Student: What surface does the binder cover on this target, a STAS domain-containing protein?
Target sequence: MSTGKIQFAEQNGSFVLKFVGEVRLTLCSALDSTIEKIFAALNFSAIIIDLTETQSIDSTTLGLLAKLSILSRQKIGLLPTLVTTNPDITRLLQSMGFDQVFNIVDRPIPCPECLSDLPPQDQSEDVVRDKVLEAHRILMGLNESNREAFHDLVSALERH
Starting binder: SEEELEELEGDRLLKNFKFALSALEIYRRFIDDPDVDEAVEIFRRAGNLDNLTPEERRRARELIRRIKRRNR

Here is the predicted structure of the unmutated complex.
Amino acid sequence: MSTGKIQFAEQNGSFVLKFVGEVRLTLCSALDSTIEKIFAALNFSAIIIDLTETQSIDSTTLGLLAKLSILSRQKIGLLPTLVTTNPDITRLLQSMGFDQVFNIVDRPIPCPECLSDLPPQDQSEDVVRDKVLEAHRILMGLNESNREAFHDLVSALERH
Amino acid sequence: SEEELEELEGDRLLKNFKFALSALEIYRRFIDDPDVDEAVEIFRRAGNLDNLTPEERRRARELIRRIKRRNR
Repeated sequence: MSTGKIQFAEQNGSFVLKFVGEVRLTLCSALDSTIEKIFAALNFSAIIIDLTETQSIDSTTLGLLAKLSILSRQKIGLLPTLVTTNPDITRLLQSMGFDQVFNIVDRPIPCPECLSDLPPQDQSEDVVRDKVLEAHRILMGLNESNREAFHDLVSALERH
Repeated sequence: SEEELEELEGDRLLKNFKFALSALEIYRRFIDDPDVDEAVEIFRRAGNLDNLTPEERRRARELIRRIKRRNR
């Protein structure tokens, strides 16, 4: 069982986010901050999401990745590329409708030499809840199956 | 019947095992409910849908139904 981490690099006009191991909700603040940093940058031509070492990935992280895709389309007119070689991860992504929001490829990519771990971020429980809500509202918007899967959770969190 | 509808809803959630575990981890973090703790432990022990015993599947379905009813 591998401790989850998110790694980030900027290389040759591309941003790379690599997700390693069991990626959980605890990293959602660091990921969201990195998404904001990417789209504050002035010049880049590609965003690559590397899931080739991902053992599991939770729905909040997936919702934030969908947020990243929406921003990429809005700001630079491009779909990000998402790399996965694990058929279980591929099936999860397809079930979520991610083939509509990412260019999914099933080949490994060269690992950038400058990958660094995203540091944990402390944020209040209210801020974390808001990020969880945002992520799941985005997932619910992708297709009917996601809406049905997460409607009750979102309603419960909105009341607490 | 209401029981048939609840079984179909539970089966849908169990078919999306990884999403069910993700949702339960969120419930556990933000909503203090001992049924959530038990459900998380069942799902973590199993690791995937195929490893749930018939008893665990029935129990998980009941727990999810109670959690959704209580937090509706």

Tutor: A largely helical patch, with nonpolar L92, M96, V128, V132, F150, L153 and L157 alongside charged R24, E125 and D152. The 72-residue minibinder lays its second helix across it. All structures and binding effects here are computed, and only experiments could confirm them.

Student: Each variant is compared with the parent sequence, the best so far. The first changes the binder's R to N at position 12, I to S at 26 and K to N at 68. R12 grazes target E148, I26 rests on V132, L153 and L157, and K68 forms a salt bridge with D152. Stronger, weaker or unchanged?

Tutor: Weaker, by prediction, with no reliable placement on the target. Small, polar serine probably leaves the nonpolar patch uncovered, and asparagine cannot keep the salt bridge.

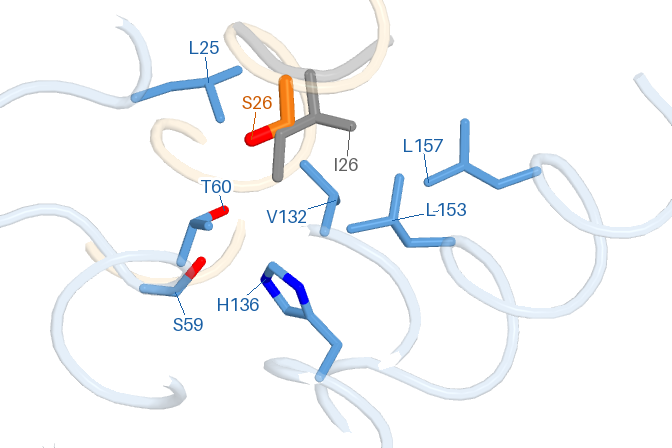
I to S at position 26, overlaid on the parent's pose near target V132, L153 and L157, with the old side chain gray, the new orange and target residues blue. These views use one predicted model apiece and draw its polar contacts as dashes; the discussion ignores those that don't recur across predictions.

Student: Consider A to L at position 23, F to H at 30 and R to H at 44. A23 brushes target L153, F30 lies against V128, R129 and L157, and R44 faces the like-charged R24. Does binding rise, fall or hold?

Tutor: Predicted binding falls, and the pose is uncertain. Polar histidine may suit F30's greasy surroundings poorly, outweighing any relief of repulsion at 44.

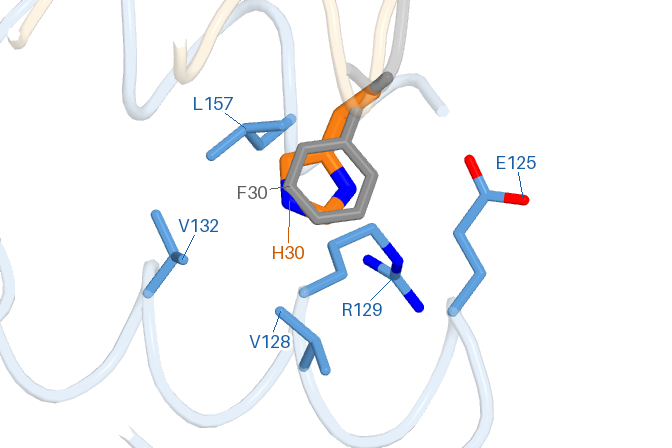
F to H at position 30, near target V128, R129 and L157.

Student: Is the variant with Y to I at position 27, F to I at 30 and R to D at 44 worse than the parent sequence? Y27 leans on target L153 and A156.

Tutor: Yes, far worse in the prediction, with no settled pose. Aspartate should complement target R24, but the branched isoleucines may cover less surface than the rings.

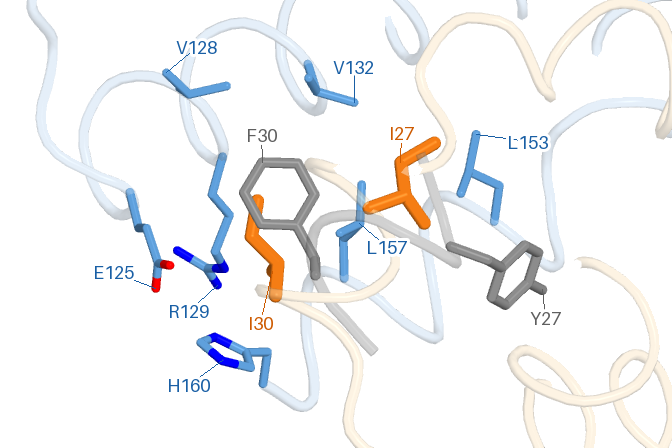
F to I at position 30 and Y to I at 27, near target V128, L153 and L157.

Student: Do R to Y at position 12, R to F at 29 and F to Q at 30 weaken the interaction? R29 makes a salt bridge with target E125.

Tutor: Yes, the modelled interaction weakens greatly, leaving new contacts unclear. Losing a charge pair and the neighboring nonpolar ring together is a plausible cause.

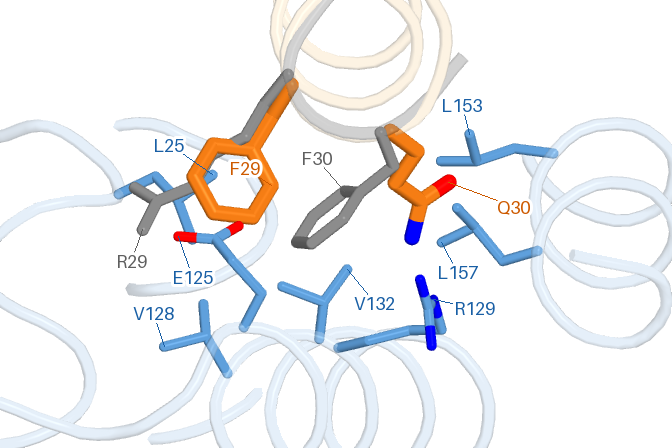
F to Q at position 30 and R to F at 29, overlaid on the parent's pose near target E125, V128 and L157.

Student: How would you sort R to K at position 12, R to Y at 44 and N to K at 71? N71 has a backbone hydrogen bond with target R159.

Tutor: As a weaker predicted binder, without a dependable pose. The old contacts offer little explanation, since a backbone bond needs no particular side chain.

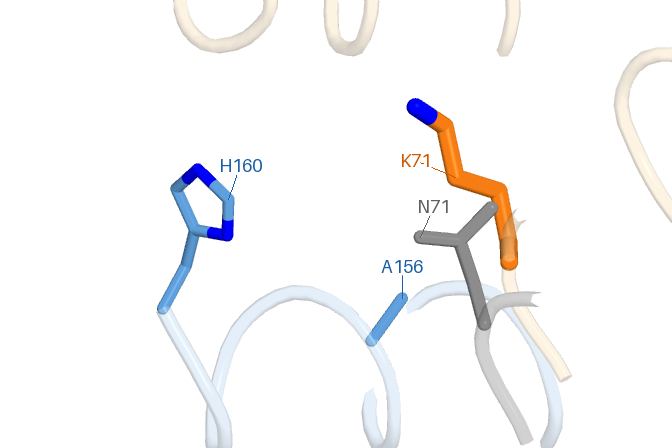
N to K at position 71, near target A156 and H160.

Student: Take N to F at position 16, S to E at 22 and R to Y at 29. N16 has no lasting contact, and S22 hydrogen-bonds to the backbone of target S59. What happens to binding?

Tutor: It is expected to drop sharply, and the placement is doubtful. Glutamate may be too long where serine approaches the backbone, and tyrosine gives up the E125 salt bridge.

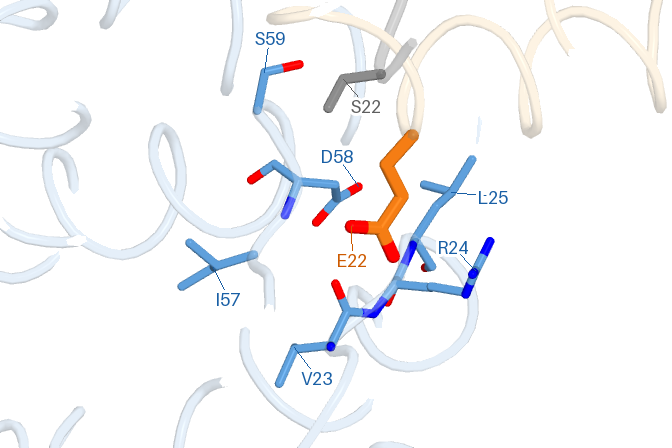
S to E at position 22, overlaid on the parent's pose near target D58 and S59.

Student: Is binding worse with I to Y at position 26, R to Q at 29 and K to Q at 68? The old residues meet the target's L153 patch, E125 and D152, respectively.

Tutor: Yes, much worse as computed, with no clear docking. Tyrosine may crowd the patch, while neutral glutamines cannot form salt bridges.

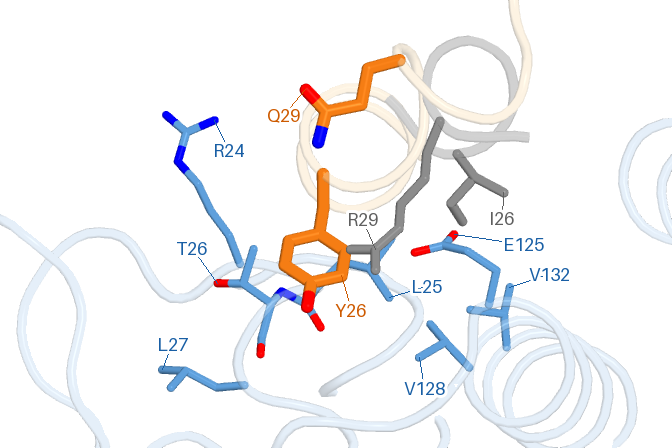
I to Y at position 26 and R to Q at 29, overlaid on the parent's pose near target L25, E125 and V132.

Student: Do F to H at position 19, E to Q at 25 and R to D at 72 loosen the complex? F19 nestles against target L92, M96 and F150, E25 pairs with R24, and R72 has a backbone bond with R159.

Tutor: Yes, predicted binding is far weaker and the pose unresolved. A polar ring among nonpolar residues could be costly, as could the lost charge pair.

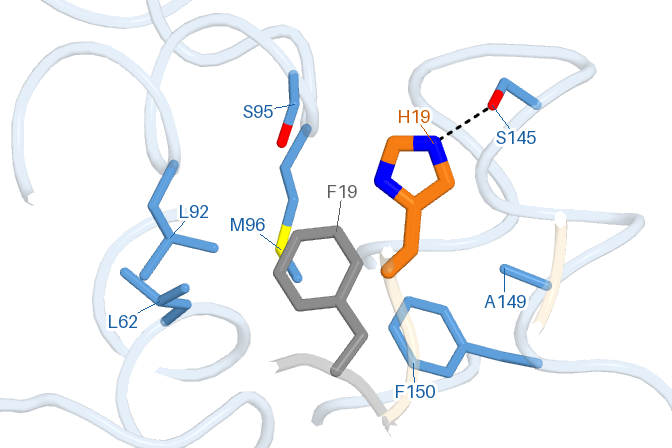
F to H at position 19, near target L92, M96 and F150.

Student: Stronger, weaker or unchanged for R to K at position 29, R to Y at 44 and N to T at 71? Their old neighbors are target E125, R24 and R159.

Tutor: Weaker in the model, with no trustworthy pose. Lysine keeps the charge but may not match arginine's reach, though either other mutation could be responsible.

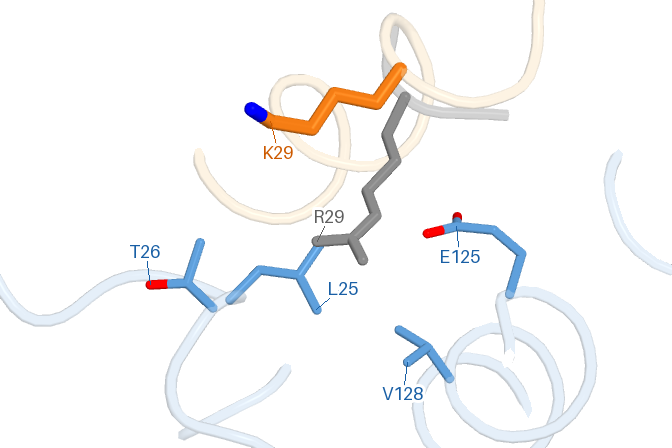
R to K at position 29, overlaid on the parent's pose near target E125.

Student: Consider F to L at position 17, A to N at 23 and R to Y at 29. F17 has no regular target partner, A23 skims L153, and R29 pairs with E125. Up, down or level?

Tutor: Predicted binding goes down, and contacts cannot be assigned. The salt bridge is forfeited, and polar asparagine may sit badly beside target L153.

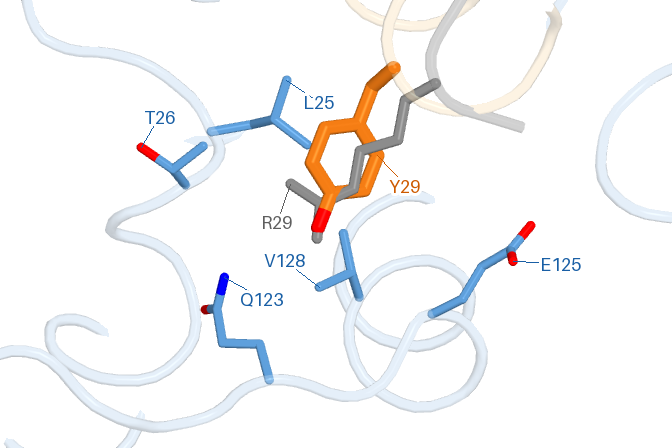
R to Y at position 29, near target E125 and V128.

Student: Does the binder fare worse with K to V at position 18, E to D at 25 and R to Q at 29? K18 just reaches target L92, while the others bridge to R24 and E125.

Tutor: Yes, it is predicted to bind worse, in no definite pose. Shortening one charged side chain and neutralizing another may disrupt both bridges.

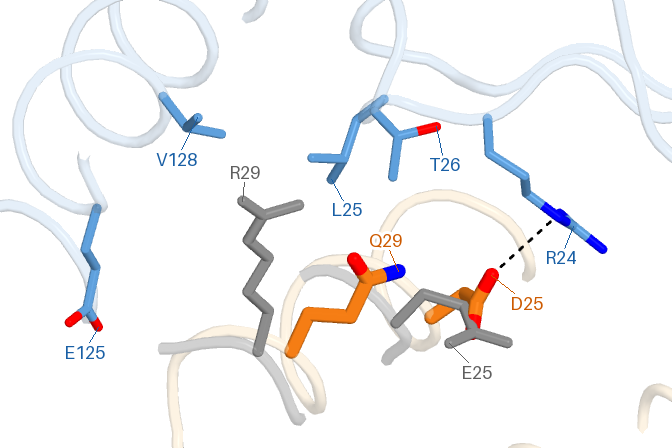
R to Q at position 29 and E to D at 25, near target R24 and E125.

Student: Do K to R at position 18, F to W at 19 and I to A at 31 weaken binding? F19 occupies the target's M96 patch, and I31 touches A156 and H160.

Tutor: Yes, computed binding weakens, and the arrangement is uncertain. Tryptophan may be too bulky, and alanine offers less nonpolar surface.

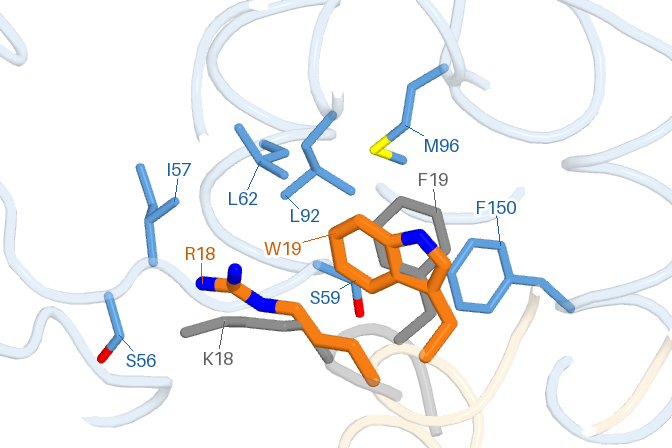
F to W at position 19 and K to R at 18, near target S59, L92 and M96.

Student: Where do E to L at position 9, N to Q at 16 and F to L at 19 belong? Only F19 has steady contacts, with target L92, M96 and F150.

Tutor: With the stronger binders, by a large predicted margin, so this becomes the parent sequence. L19 meets target M96, A149 and F150, while L9 and Q16 have no steady partners. Binder K15 gains contact with M96, and I31 with L157. Smaller but still nonpolar, leucine may let the helix seat better, though its effect is not isolated.

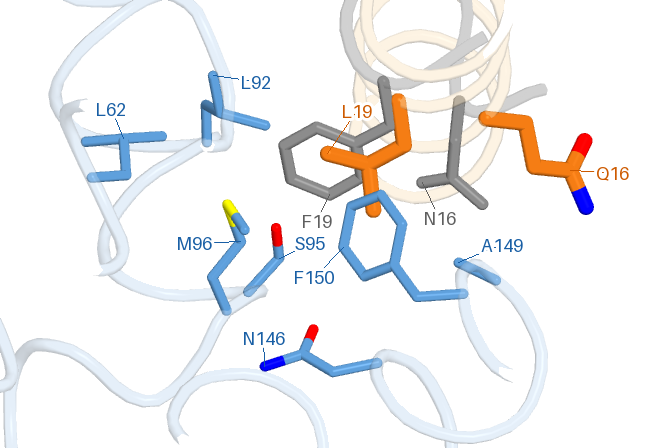
F to L at position 19 and N to Q at 16, near target M96, A149 and F150.

Student: Consider K to L at position 15, R to I at 29 and N to R at 71. K15 lies along target L92, S95 and M96, hydrogen-bonding to S145, N146 and the S95 backbone. R29 pairs with E125, and N71 grazes A156, R159 and H160. Which way does binding go?

Tutor: Steeply down in the prediction, with no credible pose. Leucine and isoleucine cannot supply those polar bonds, which probably matters.

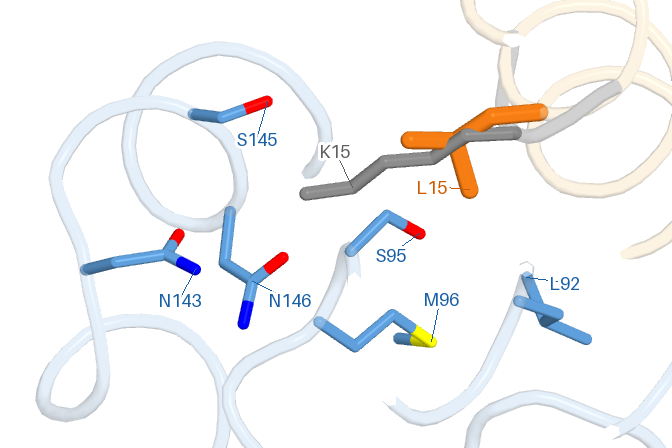
K to L at position 15, near target S95, M96, S145 and N146.

Student: Is the variant with L to E at position 19, A to V at 23 and N to D at 71 worse? L19 sits against target M96, A149 and F150, while the others make only glancing contacts.

Tutor: Yes, far worse as modelled, and its position is ambiguous. Burying a charge at 19 is the likeliest problem.

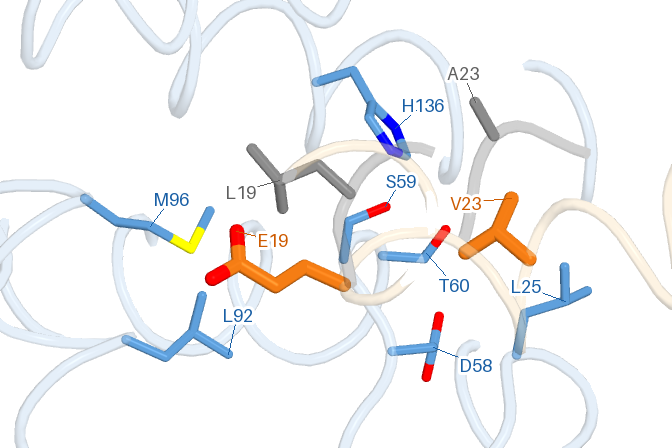
L to E at position 19 and A to V at 23, overlaid on the parent's pose near target S59, L92 and M96.

Student: Do G to I at position 10, L to I at 14 and A to M at 23 weaken the interaction? G10 has no steady partner, L14 touches target D88, and A23 brushes L153.

Tutor: No, the predicted interaction tightens greatly, and these mutations join the parent sequence. M23 reaches target F150 and L153, plausibly filling space alanine leaves empty. Neither isoleucine holds a contact, though replacing glycine might steady the first helix. Binder L9 now touches target E148, R12 forms a salt bridge with it, and Q16 hydrogen-bonds to S95. Binder D11 loses its bridge to R91, and K15 leaves S95.

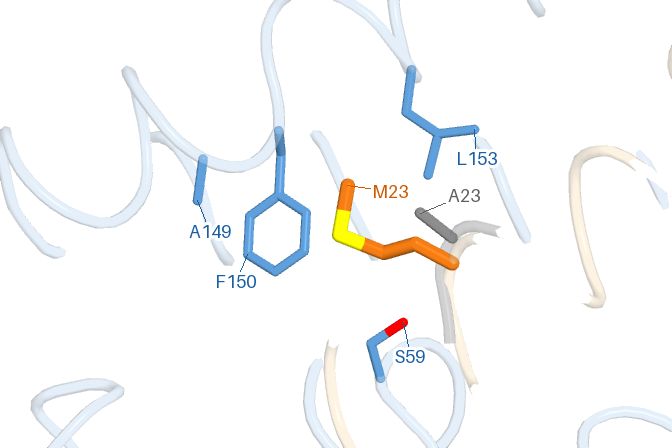
A to M at position 23, near target F150 and L153.

Student: Stronger, weaker or unchanged for R to E at position 12, Q to E at 16 and I to H at 26? They currently meet target E148, S95 and the L153 patch, respectively.

Tutor: Much weaker by prediction, with no secure pose. E12 could repel target E148, and histidine brings polarity into a nonpolar site.

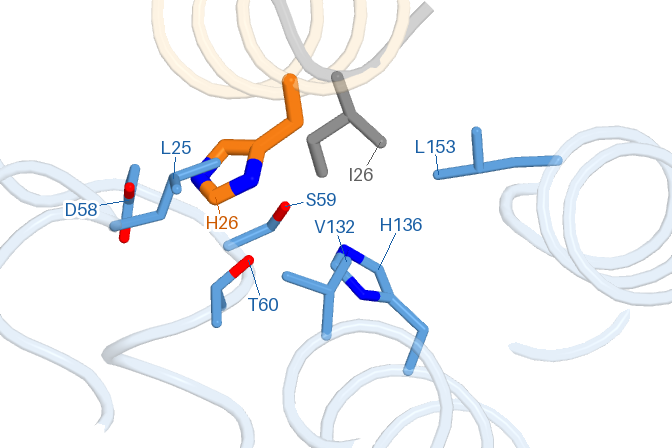
I to H at position 26, overlaid on the parent's pose near target V132, H136 and L153.

Student: Consider L to W at position 19, I to V at 26 and R to K at 72. L19 touches target F150, I26 covers V132, L153 and L157, and R72 has a salt bridge with D152 and a backbone bond with R159. Does binding rise, fall or hold?

Tutor: Predicted binding falls a long way. W19 touches target L92, M96 and F150, V26 keeps the same partners, and K72 retains only the backbone bond. Binder L9, Q16 and K68 lose their respective contacts with E148 and S95 and packing against D152. Tryptophan's bulk may shift the binder, while valine may fill its site less fully.

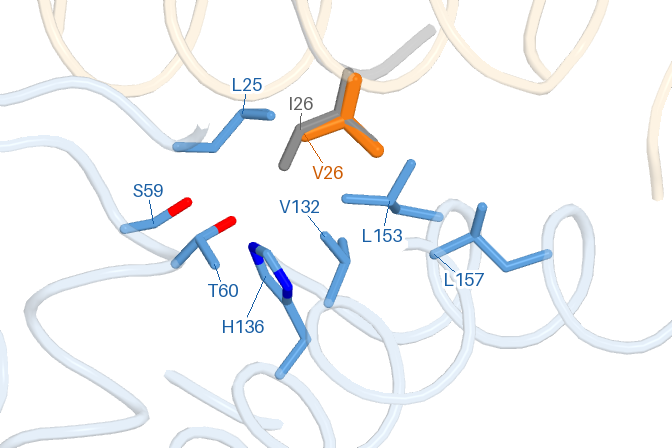
I to V at position 26, near target V132, L153 and L157.

Student: Which design is best overall?

Tutor: The one carrying L9, I10, I14, Q16, L19 and M23, with a confidently modelled interface and far better predicted binding than the start.
Final binder: SEEELEELLIDRLIKQFKLALSMLEIYRRFIDDPDVDEAVEIFRRAGNLDNLTPEERRRARELIRRIKRRNR

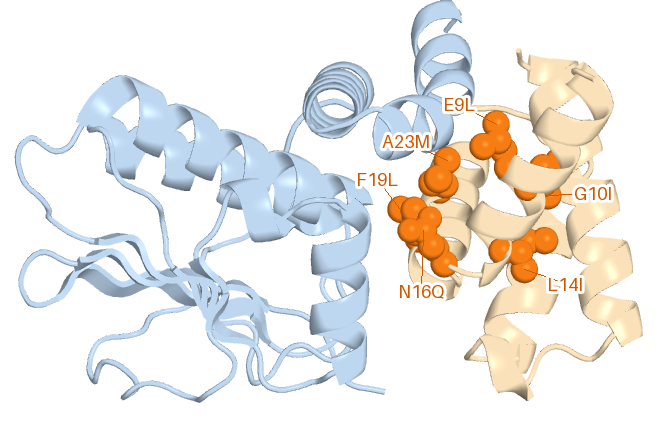
The final complex, with the target pale blue, the binder pale orange and side chains that differ from the start as orange spheres.

Student: What does this target want from a binder?

Tutor: The predictions favor a nonpolar face on the second helix: medium-sized leucine at 19 against target F150, flexible methionine at 23 against F150 and L153, and isoleucine at 26 against V132, L153 and L157. Aromatic Y27 and F30, followed by I31, extend that face.

Around it, they favor a small hydrogen-bonding serine at 22 for target S59, glutamine at 16 for S95, and positive side chains: R12 for E148, R29 for E125, and K68 and R72 for D152.

They disfavor variants with polar residues at 19, 26 or 30, tryptophan at 19, or a replacement for R29. Because mutations always come in groups here, each preference remains an inference.